The target was exodeoxyribonuclease 7 small subunit, from bacteria.

Target sequence: MKTEFLNGKEENMAKEKKIGLEELLKSEDPAKLMSGIKFENGMHLLEELVAQVEEGGLDLEKAMMSYERGIVVLDHLREVLSRAEQKLQVVQSDASGR

Starting antibody Fv, with heavy (HC) and light (LC) chains each numbered sequentially: VH: QVQLKESGPGLVAPSQSLSITCTVSGFSLSIAGINWVRQPPEKGLEWLGMILSSGSTRYNSALKSRLSITKDNSKSQVFLKMNSLQTDDTARYYCAMQEFLGPITYWGQGTLVTVSA VL: NIMMTQSPSSLAVSAGEKVTMSCKSSQSVFQLFLPQDSLAWYQQKPGQSPKLLIYWASTRHSGVPDRFTGSGSGTDFTLTINSVQTEDLAVYYCHQGGRRSTFGGGTKLEIK

Structure prediction before any mutation:
């Protein structure tokens, strides 16, 4: 399923675009920054954001920013998965005659 | 098809270390997390820890000083190491896959580890 | 750590009866980026690995019979089996899937 498709994609990228959490948090346009970011990097960013917020100790403004940036990353991940699912459905339909 | 299988020593002497390997198939460790859970005979489930897709680890706070979880994505293997075993560490040890933003969905059959003097 | 408290610890009912069991968390299990509680229910039949029944508090996993219903939010959660079948003999665990996940102590269901 989705997991198997993404596994093969990872091995083909020698110079893929990657960003870190600090870069995401400082960006003035995080949606644009996420463009071209692979599923794995986006997933790791989201995991780091969740960990940062759950640790506590952030003031309200920083917690809200982390939440907003997490939503941007999540929307990107949903888009990547949606494209992968559509491609898989097309392949399965062709094979089954749908 | 998602599958997980634990392989461990069976019998361990007290004060020794436990090593268990979880071998997975049907998904990539680069996009899924693996949880370790144990269950002593006739008792409930106890979460031990997990390794996230990123390689970051989380541990049960009561056991953290004795646990180490690592993985090798290219071999589709996750490793649990637990130090300083005692008889009350006797349990069935499970590895289980957690879906991204979802629940623990797929479980191995578990491997029994008996700690006996 | 979030503590998960299940009640009752055990119960015995006749087939066809309705069963309700409780899971309470010491703090909210609401997930940060999804508008859903990170609360799941697992069934463990004798000699078997746990099996996912319900996730996100009330979403039934694929293949789980309609008689299993999850409800609740925040810190109070309930698993209901509307008409218990003999094959439902099991221990039922609730689980919160936060940063350091936690299982409840379990509710053992026996069939008279």
């Amino acid at each position: 399923m989705k997991t198997e498709f993404l596994n093969g994609k990872e091995e083909n990228m020698a110079k893929e675009k990657k960003i870190g959490l600090e870069e995401l948090l400082k960006s003035e346009d995080p949606a644009k920054l996420m463009s071209g970011i692979k599923f794995e990097n986006g997933m790791h960013l989201l995991e780091e954001l969740v960990a940062q917020v759950e640790e506590g100790g952030l003031d309200l403004e920083k917690a809200m920013m982390s939440y907003e940036r997490g939503i941007v990353v999540l929307d990107h991940l949903r888009e990547v998965l949606s494209r992968a699912e559509q491609k898989l459905q097309v392949v399965q339909s062709d094979a089954s005659g749908r | 098809q998602v599958q997980l299988k634990e392989s461990g020593p069976g019998l361990v002497a007290p004060s020794q270390s436990l090593s268990i390997t979880c071998t997975v198939s049907g998904f990539s460790l680069s996009i899924a997390g693996i949880n370790w859970v144990r269950q002593p005979p006739e008792k409930g489930l106890e979460w031990l820890g997990m390794i996230l897709s990123s390689g970051s680890t989380r541990y049960n706070s009561a056991l953290k000083s004795r646990l180490s979880i690592t993985k090798d994505n290219s071999k589709s293997q996750v490793f649990l190491k637990m130090n300083s075993l005692q008889t009350d560490d006797t349990a069935r040890y499970y590895c289980a896959m957690q879906e991204f933003l979802g629940p623990i969905t797929y479980w191995g059959q578990g491997t029994l580890v008996t700690v006996s003097a | 750590n979030i503590m998960m408290t299940q009640s009752p610890s055990s119960l015995a009912v006749s087939a066809g009866e309705k069963v309700t069991m409780s899971c309470k968390s010491s703090q909210s299990v609401f997930q940060l980026f999804l508008p859903q509680d990170s609360l799941a229910w697992y069934q463990q039949k004798p000699g078997q690995s746990p099996k996912l029944l319900i996730y996100w508090a009330s979403t039934r996993h694929s293949g789980v019979p309609d008689r299993f219903t999850g409800s609740g939010s925040g810190t109070d959660f309930t698993l209901t089996i509307n008409s218990v079948q003999t094959e439902d003999l099991a221990v039922y665990y609730c689980h919160q899937g936060g940063r350091r996940s936690t299982f409840g102590g379990g509710t053992k269901l026996e069939i008279k």

All structures and binding changes described here were computed, not measured.

The first mutant changed HC Phe27 to Met and LC Leu32 to His. The starting antibody could not be placed reliably on the target, so neither residue had known partners. Predicted binding deteriorated against this initial baseline. The mutant's placement was also uncertain, leaving no contacts to explain the loss.

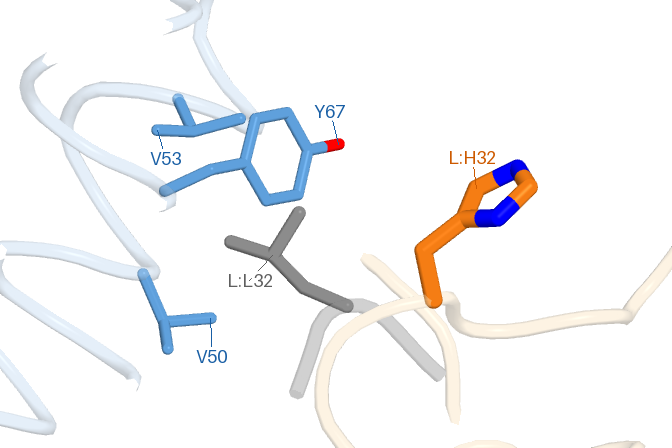
LC Leu32 to His, with the old side chain in gray, the new in orange, and target Val50, Val53 and Tyr67 in blue. In every panel, a dashed line is a polar contact in that particular model; only those that persist from model to model count as bonds in the text.

HC Ser30 to Asp, Ser53 to Thr and Phe100 to Leu were combined with LC Phe33 to Leu. The set impaired modelled binding. Removing two aromatic rings may have cost packing surface, but no dependable structure supported that inference.

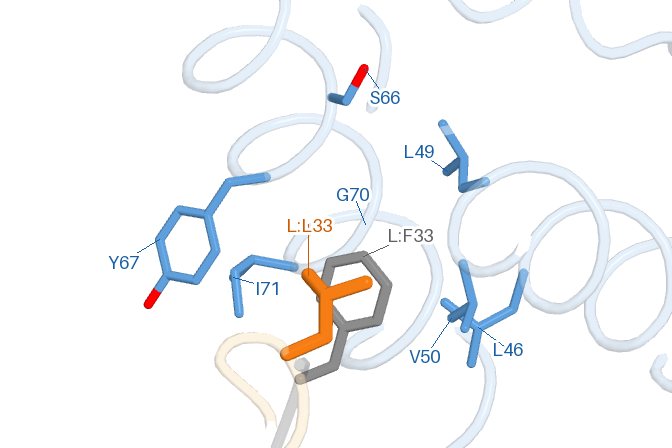
LC Phe33 to Leu beside target Leu46, Leu49, Val50 and Tyr67.

HC Leu52 to Phe enlarged a side chain in CDR-H2, while HC Leu101 to Val shortened one in CDR-H3. The model indicated a weaker interface. The binding mode remained unresolved, as did the cause.

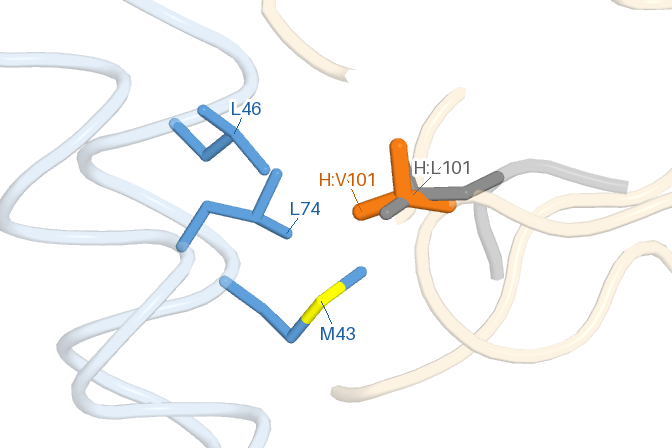
HC Leu101 to Val beside target Met43, Leu46 and Leu74.

HC Leu101 to Ile accompanied three neighbouring mutations in CDR-L1: LC Leu32 to Met, Phe33 to Leu and Leu34 to Gly. Together they seemed to hurt predicted binding. Again no contacts could be assigned, and the starting sequence remained the baseline.

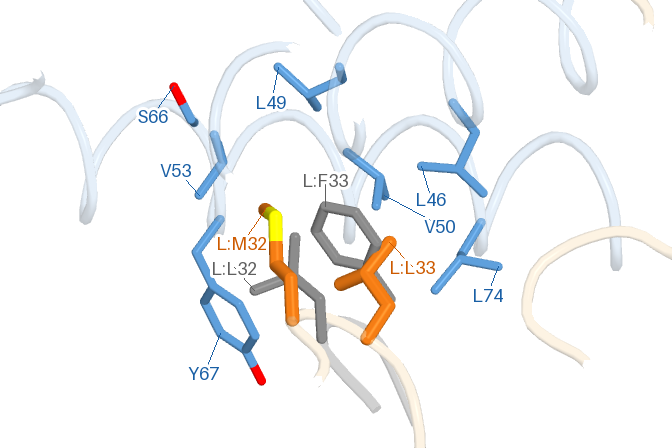
LC Phe33 to Leu and Leu32 to Met near target Val50, Val53 and Tyr67.

HC Ala32 to Tyr and Thr105 to Trp put large aromatic side chains into CDR-H1 and CDR-H3. Relative to the baseline, predicted affinity rose, and both were carried forward. The antibody now took a definite position, yet neither new residue touched the target consistently. An indirect effect on loop shape was possible, but the contacts did not explain the gain.

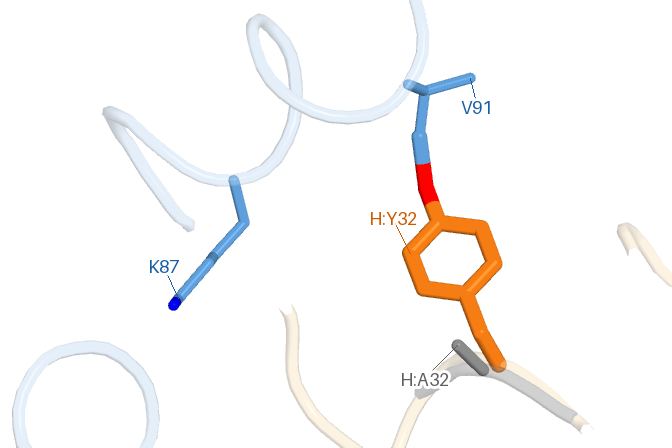
HC Ala32 to Tyr near target Lys87 and Val91, with the old antibody superposed on the new pose.

LC His61 to Ala and Ser62 to Asn altered two CDR-L2 residues that had no lasting contact with the target. In the calculations the pair appeared to boost binding, and it joined the baseline. Neither replacement found a steady partner, but the antibody shifted on the target, so the benefit may have come from repositioning.

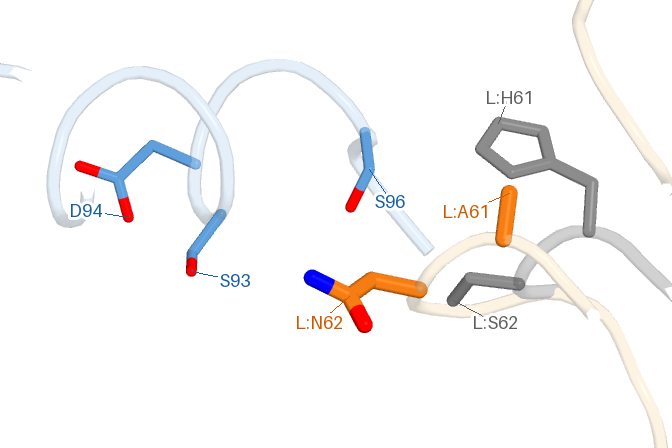
LC His61 to Ala and Ser62 to Asn near target Ser93, Asp94 and Ser96.

The next mutant carried HC Ile31 to Tyr, Ser53 to Tyr, Arg58 to Lys and Tyr106 to Glu. HC Ile31 had rested on target Phe39, and HC Ser53 had grazed target Phe39, Glu40 and Met43. HC Arg58 had just reached target Glu47, while HC Tyr106 had no regular partner. Computed binding deteriorated sharply, and the complex lost its defined arrangement. Two new tyrosines may have crowded the surface around target Phe39, although the added negative charge could also have contributed.

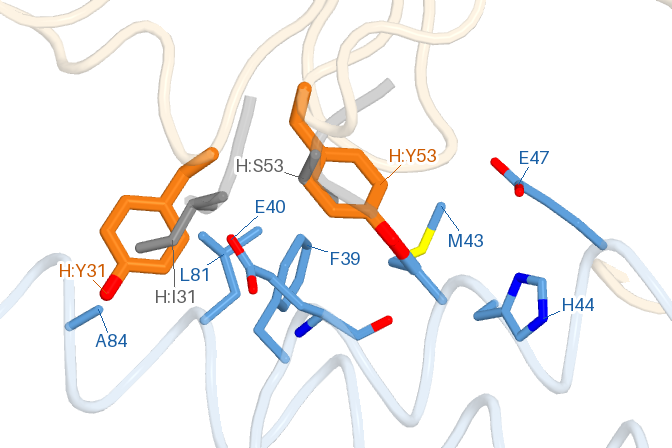
HC Ser53 to Tyr and Ile31 to Tyr near target Phe39, Glu40, Met43 and Leu81.

HC Phe27 to Thr, Ser30 to Ala and Ser56 to Asn came with LC Phe33 to Trp. HC Phe27 had made no stable contact, HC Ser30 had lain against target Glu40, and HC Ser56 had hydrogen-bonded to target Glu47. LC Phe33 had covered target Val50, Val53, Tyr67, Gly70 and Leu74. The combination impaired predicted binding. In a shifted complex, the tryptophan covered the same patch, and HC Phe100 exchanged target Leu81 for Leu46. HC Ala30 only brushed target Glu40, and the bond from HC position 56 disappeared, suggesting a poorer hold on the two glutamates.

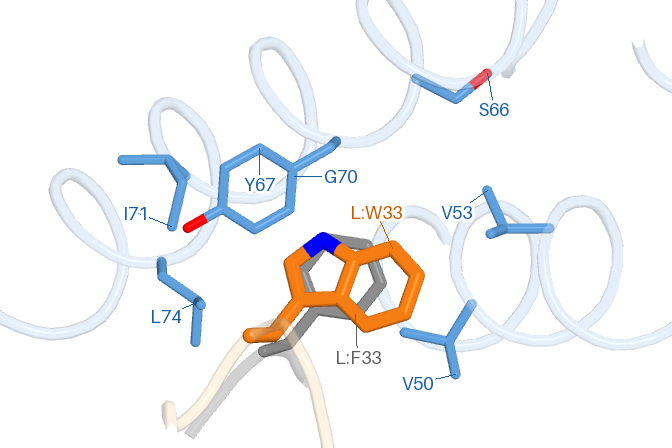
LC Phe33 to Trp among target Val50, Val53, Tyr67, Gly70 and Leu74.

HC Ser56 to Pro and Leu101 to His replaced, respectively, a hydrogen-bond partner of target Glu47 and a side chain lying against target Leu74. The model indicated a much weaker interface, with no reliable placement. Proline lacks a hydrogen-bond donor and restricts the backbone, while histidine is a more polar neighbour for leucine. Either could have been responsible.

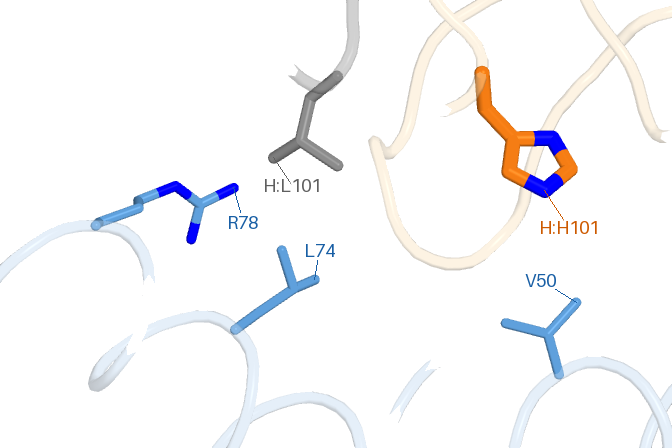
HC Leu101 to His near target Val50, Leu74 and Arg78, with the mutant superposed on the baseline pose.

HC Ser54 to Asp was paired with LC Phe33 to Trp. The serine had touched target His44 and hydrogen-bonded to target Glu47, and the phenylalanine had occupied the patch around target Val50. The pair seemed to hurt modelled binding. The aspartate met target Glu40 and bonded to target His44, while the tryptophan traded target Val53 for Leu46. Target Glu47 gained a salt bridge to LC Arg99 but lost its bonds to both HC positions 54 and 56, plausibly because the new carboxylate repelled it.

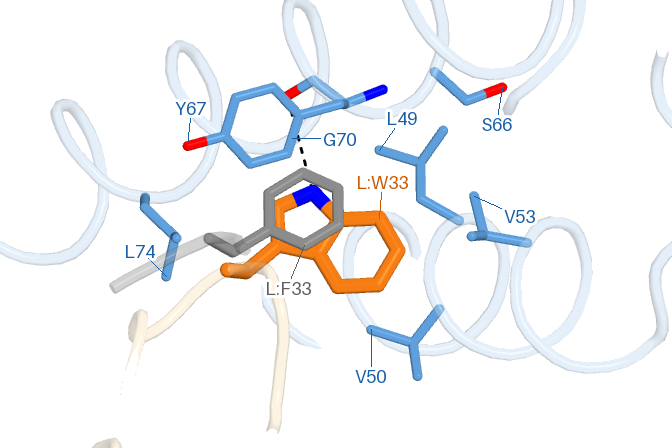
LC Phe33 to Trp beside target Leu49, Val50, Tyr67 and Leu74.

HC Tyr32 to Ala removed a ring that had lightly touched target Leu81, and HC Glu99 to Tyr changed a residue without a steady partner. Relative to the baseline, predicted affinity fell steeply, and the antibody could no longer be placed with confidence. HC Tyr32 may have mattered more than its slight contact implied, but the second mutation prevented a firm assignment.

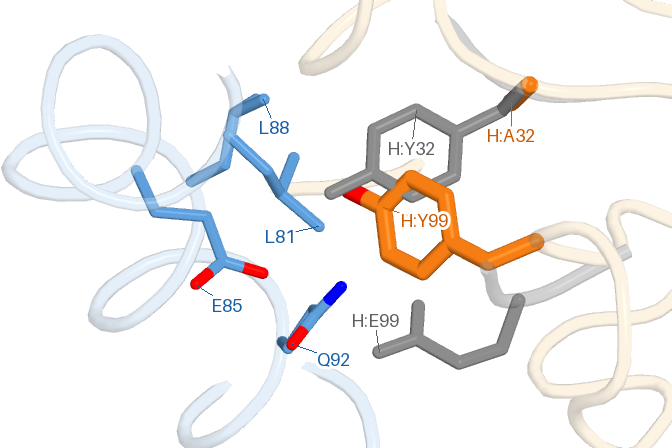
HC Tyr32 to Ala and Glu99 to Tyr near target Leu81, Glu85 and Leu88, superposed on the baseline pose.

HC Ile31 to Leu, Met97 to Val and Phe100 to Tyr were combined with LC Pro35 to Gly. HC Ile31 had touched target Phe39, and HC Phe100 had sat among target Phe39, Met43, Leu77, Arg78 and Leu81. The other two had no persistent contacts. The set appeared to boost computed binding and became the baseline.

The antibody shifted, bringing HC Tyr100 against target Met43, Leu46 and Glu47. HC Leu31 reached target Phe39, Leu81 and Gln86, and HC Val97 met target Leu88, while LC Gly35 remained unengaged. HC Ser28 and Tyr32 gained hydrogen bonds to target Gln86, and the tyrosine settled against target Leu81. This broader hold probably outweighed the departure of HC Leu101 and LC Phe33 from target Leu74, though no single mutation could be credited.

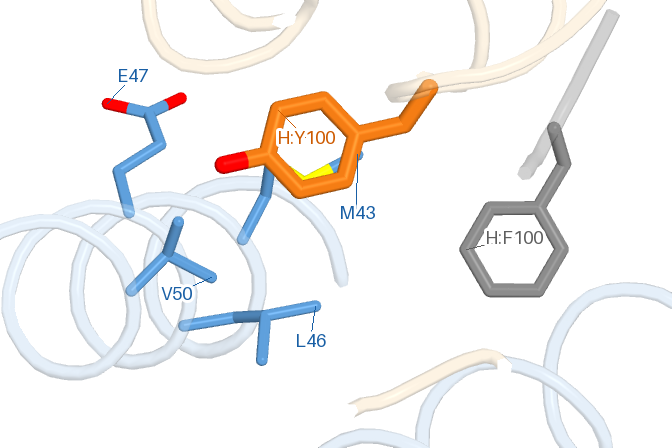
HC Phe100 to Tyr near target Met43, Leu46, Glu47 and Val50, with the old antibody superposed on the new pose.

HC Leu31 to Val, Tyr32 to Ala and Trp105 to Asp came with LC Phe33 to Leu. HC Leu31 had bridged target Phe39, Leu81 and Gln86. HC Tyr32 had lain against target Leu81, Gln86 and Leu88, hydrogen-bonding to the backbone of the latter two. HC Trp105 had covered target Leu88 and Gln89, and LC Phe33 the patch around target Val50 and Tyr67. Predicted binding deteriorated greatly, and no dependable complex remained. Shrinking four contact residues at once probably removed too much packing surface.

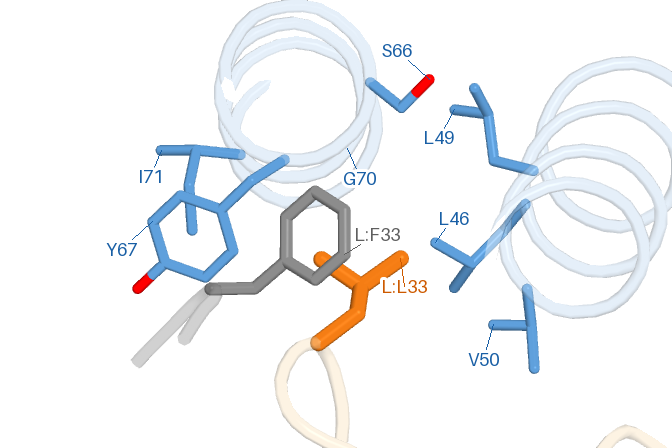
LC Phe33 to Leu among target Leu49, Val50, Ser66, Tyr67 and Gly70.

HC Ser28 to Gly changed a residue whose backbone had bonded to target Gln86, and LC Leu32 to Val shortened one that had leaned on target Tyr67. The pair did not appreciably move predicted binding and was not carried forward. Both contacts survived, presumably because a backbone bond needs no side chain and valine still offered a nonpolar surface to the ring.

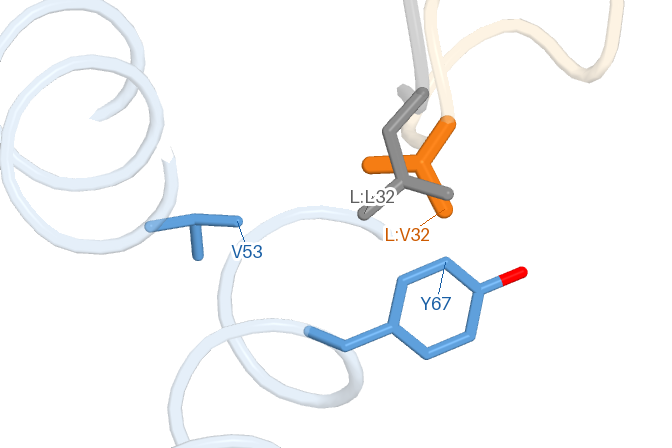
LC Leu32 to Val beside target Val53 and Tyr67.

HC Ser56 to Arg and Leu101 to Ser were joined by LC Leu32 to Ile and Leu34 to Tyr. In that order, the old residues had bonded to target Glu47, grazed target Val50, and rested on target Tyr67 and Leu74. The model indicated a far weaker interface and gave no trustworthy placement. Despite its complementary charge, arginine may have been too long to replace serine beside the glutamate, though the other mutations could equally have caused the loss.

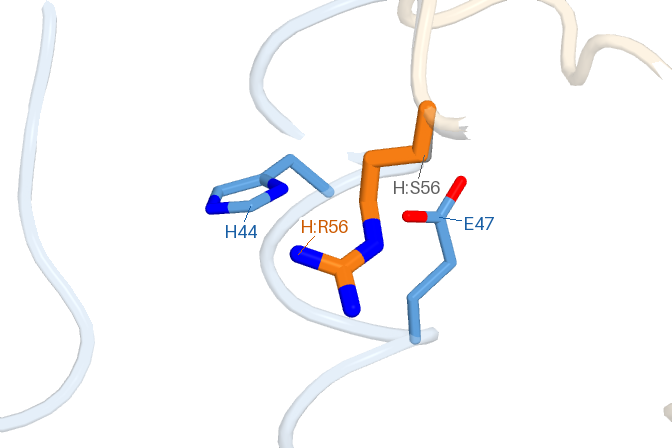
HC Ser56 to Arg near target His44 and Glu47, with the mutant superposed on the baseline pose.

The best design retained HC Ile31 to Leu, Ala32 to Tyr, Met97 to Val, Phe100 to Tyr and Thr105 to Trp, with LC Pro35 to Gly, His61 to Ala and Ser62 to Asn. It had a confidently modelled interface and was predicted to bind far better than the start.

Final sequence: VH: QVQLKESGPGLVAPSQSLSITCTVSGFSLSLYGINWVRQPPEKGLEWLGMILSSGSTRYNSALKSRLSITKDNSKSQVFLKMNSLQTDDTARYYCAVQEYLGPIWYWGQGTLVTVSA VL: NIMMTQSPSSLAVSAGEKVTMSCKSSQSVFQLFLGQDSLAWYQQKPGQSPKLLIYWASTRANGVPDRFTGSGSGTDFTLTINSVQTEDLAVYYCHQGGRRSTFGGGTKLEIK

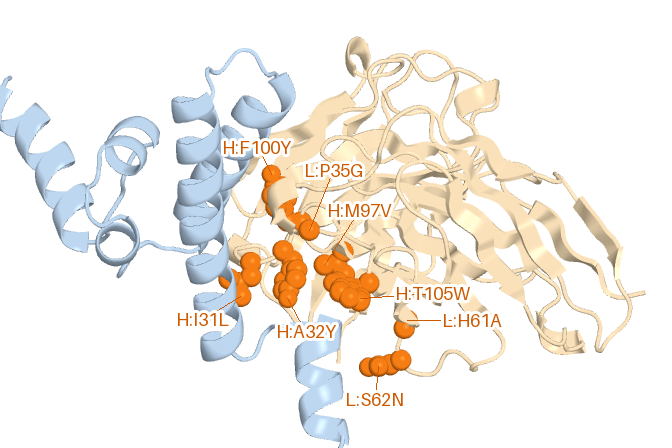
The final complex, with the target in pale blue, the antibody in pale orange and the side chains that differ from the start as orange spheres.

The predictions favored nonpolar and aromatic packing on the target's helices, supported by hydrogen bonds. Along target Leu81 to Gln89, this meant aliphatic residues at HC 31 and 97, tyrosine at HC 32 for both packing and backbone bonds, and tryptophan at HC 105, with HC Tyr106 and LC Asn62 bonding to target Gln89. Around target Met43 and Glu47, it meant HC Tyr100 and small hydroxyl donors at HC 54 and 56. The patch around target Val50, Tyr67 and Leu74 suited LC Phe33 flanked by aliphatic residues, while LC Arg99 paired with target Glu54.

The predictions disfavored mutants that replaced either serine bonded to target Glu47, stripped the rings from HC 32 and 105, put tyrosines at both HC 31 and 53, or exchanged LC Phe33 or HC Leu101. Because every mutant carried several mutations, these preferences applied more firmly to the combinations than to any one residue.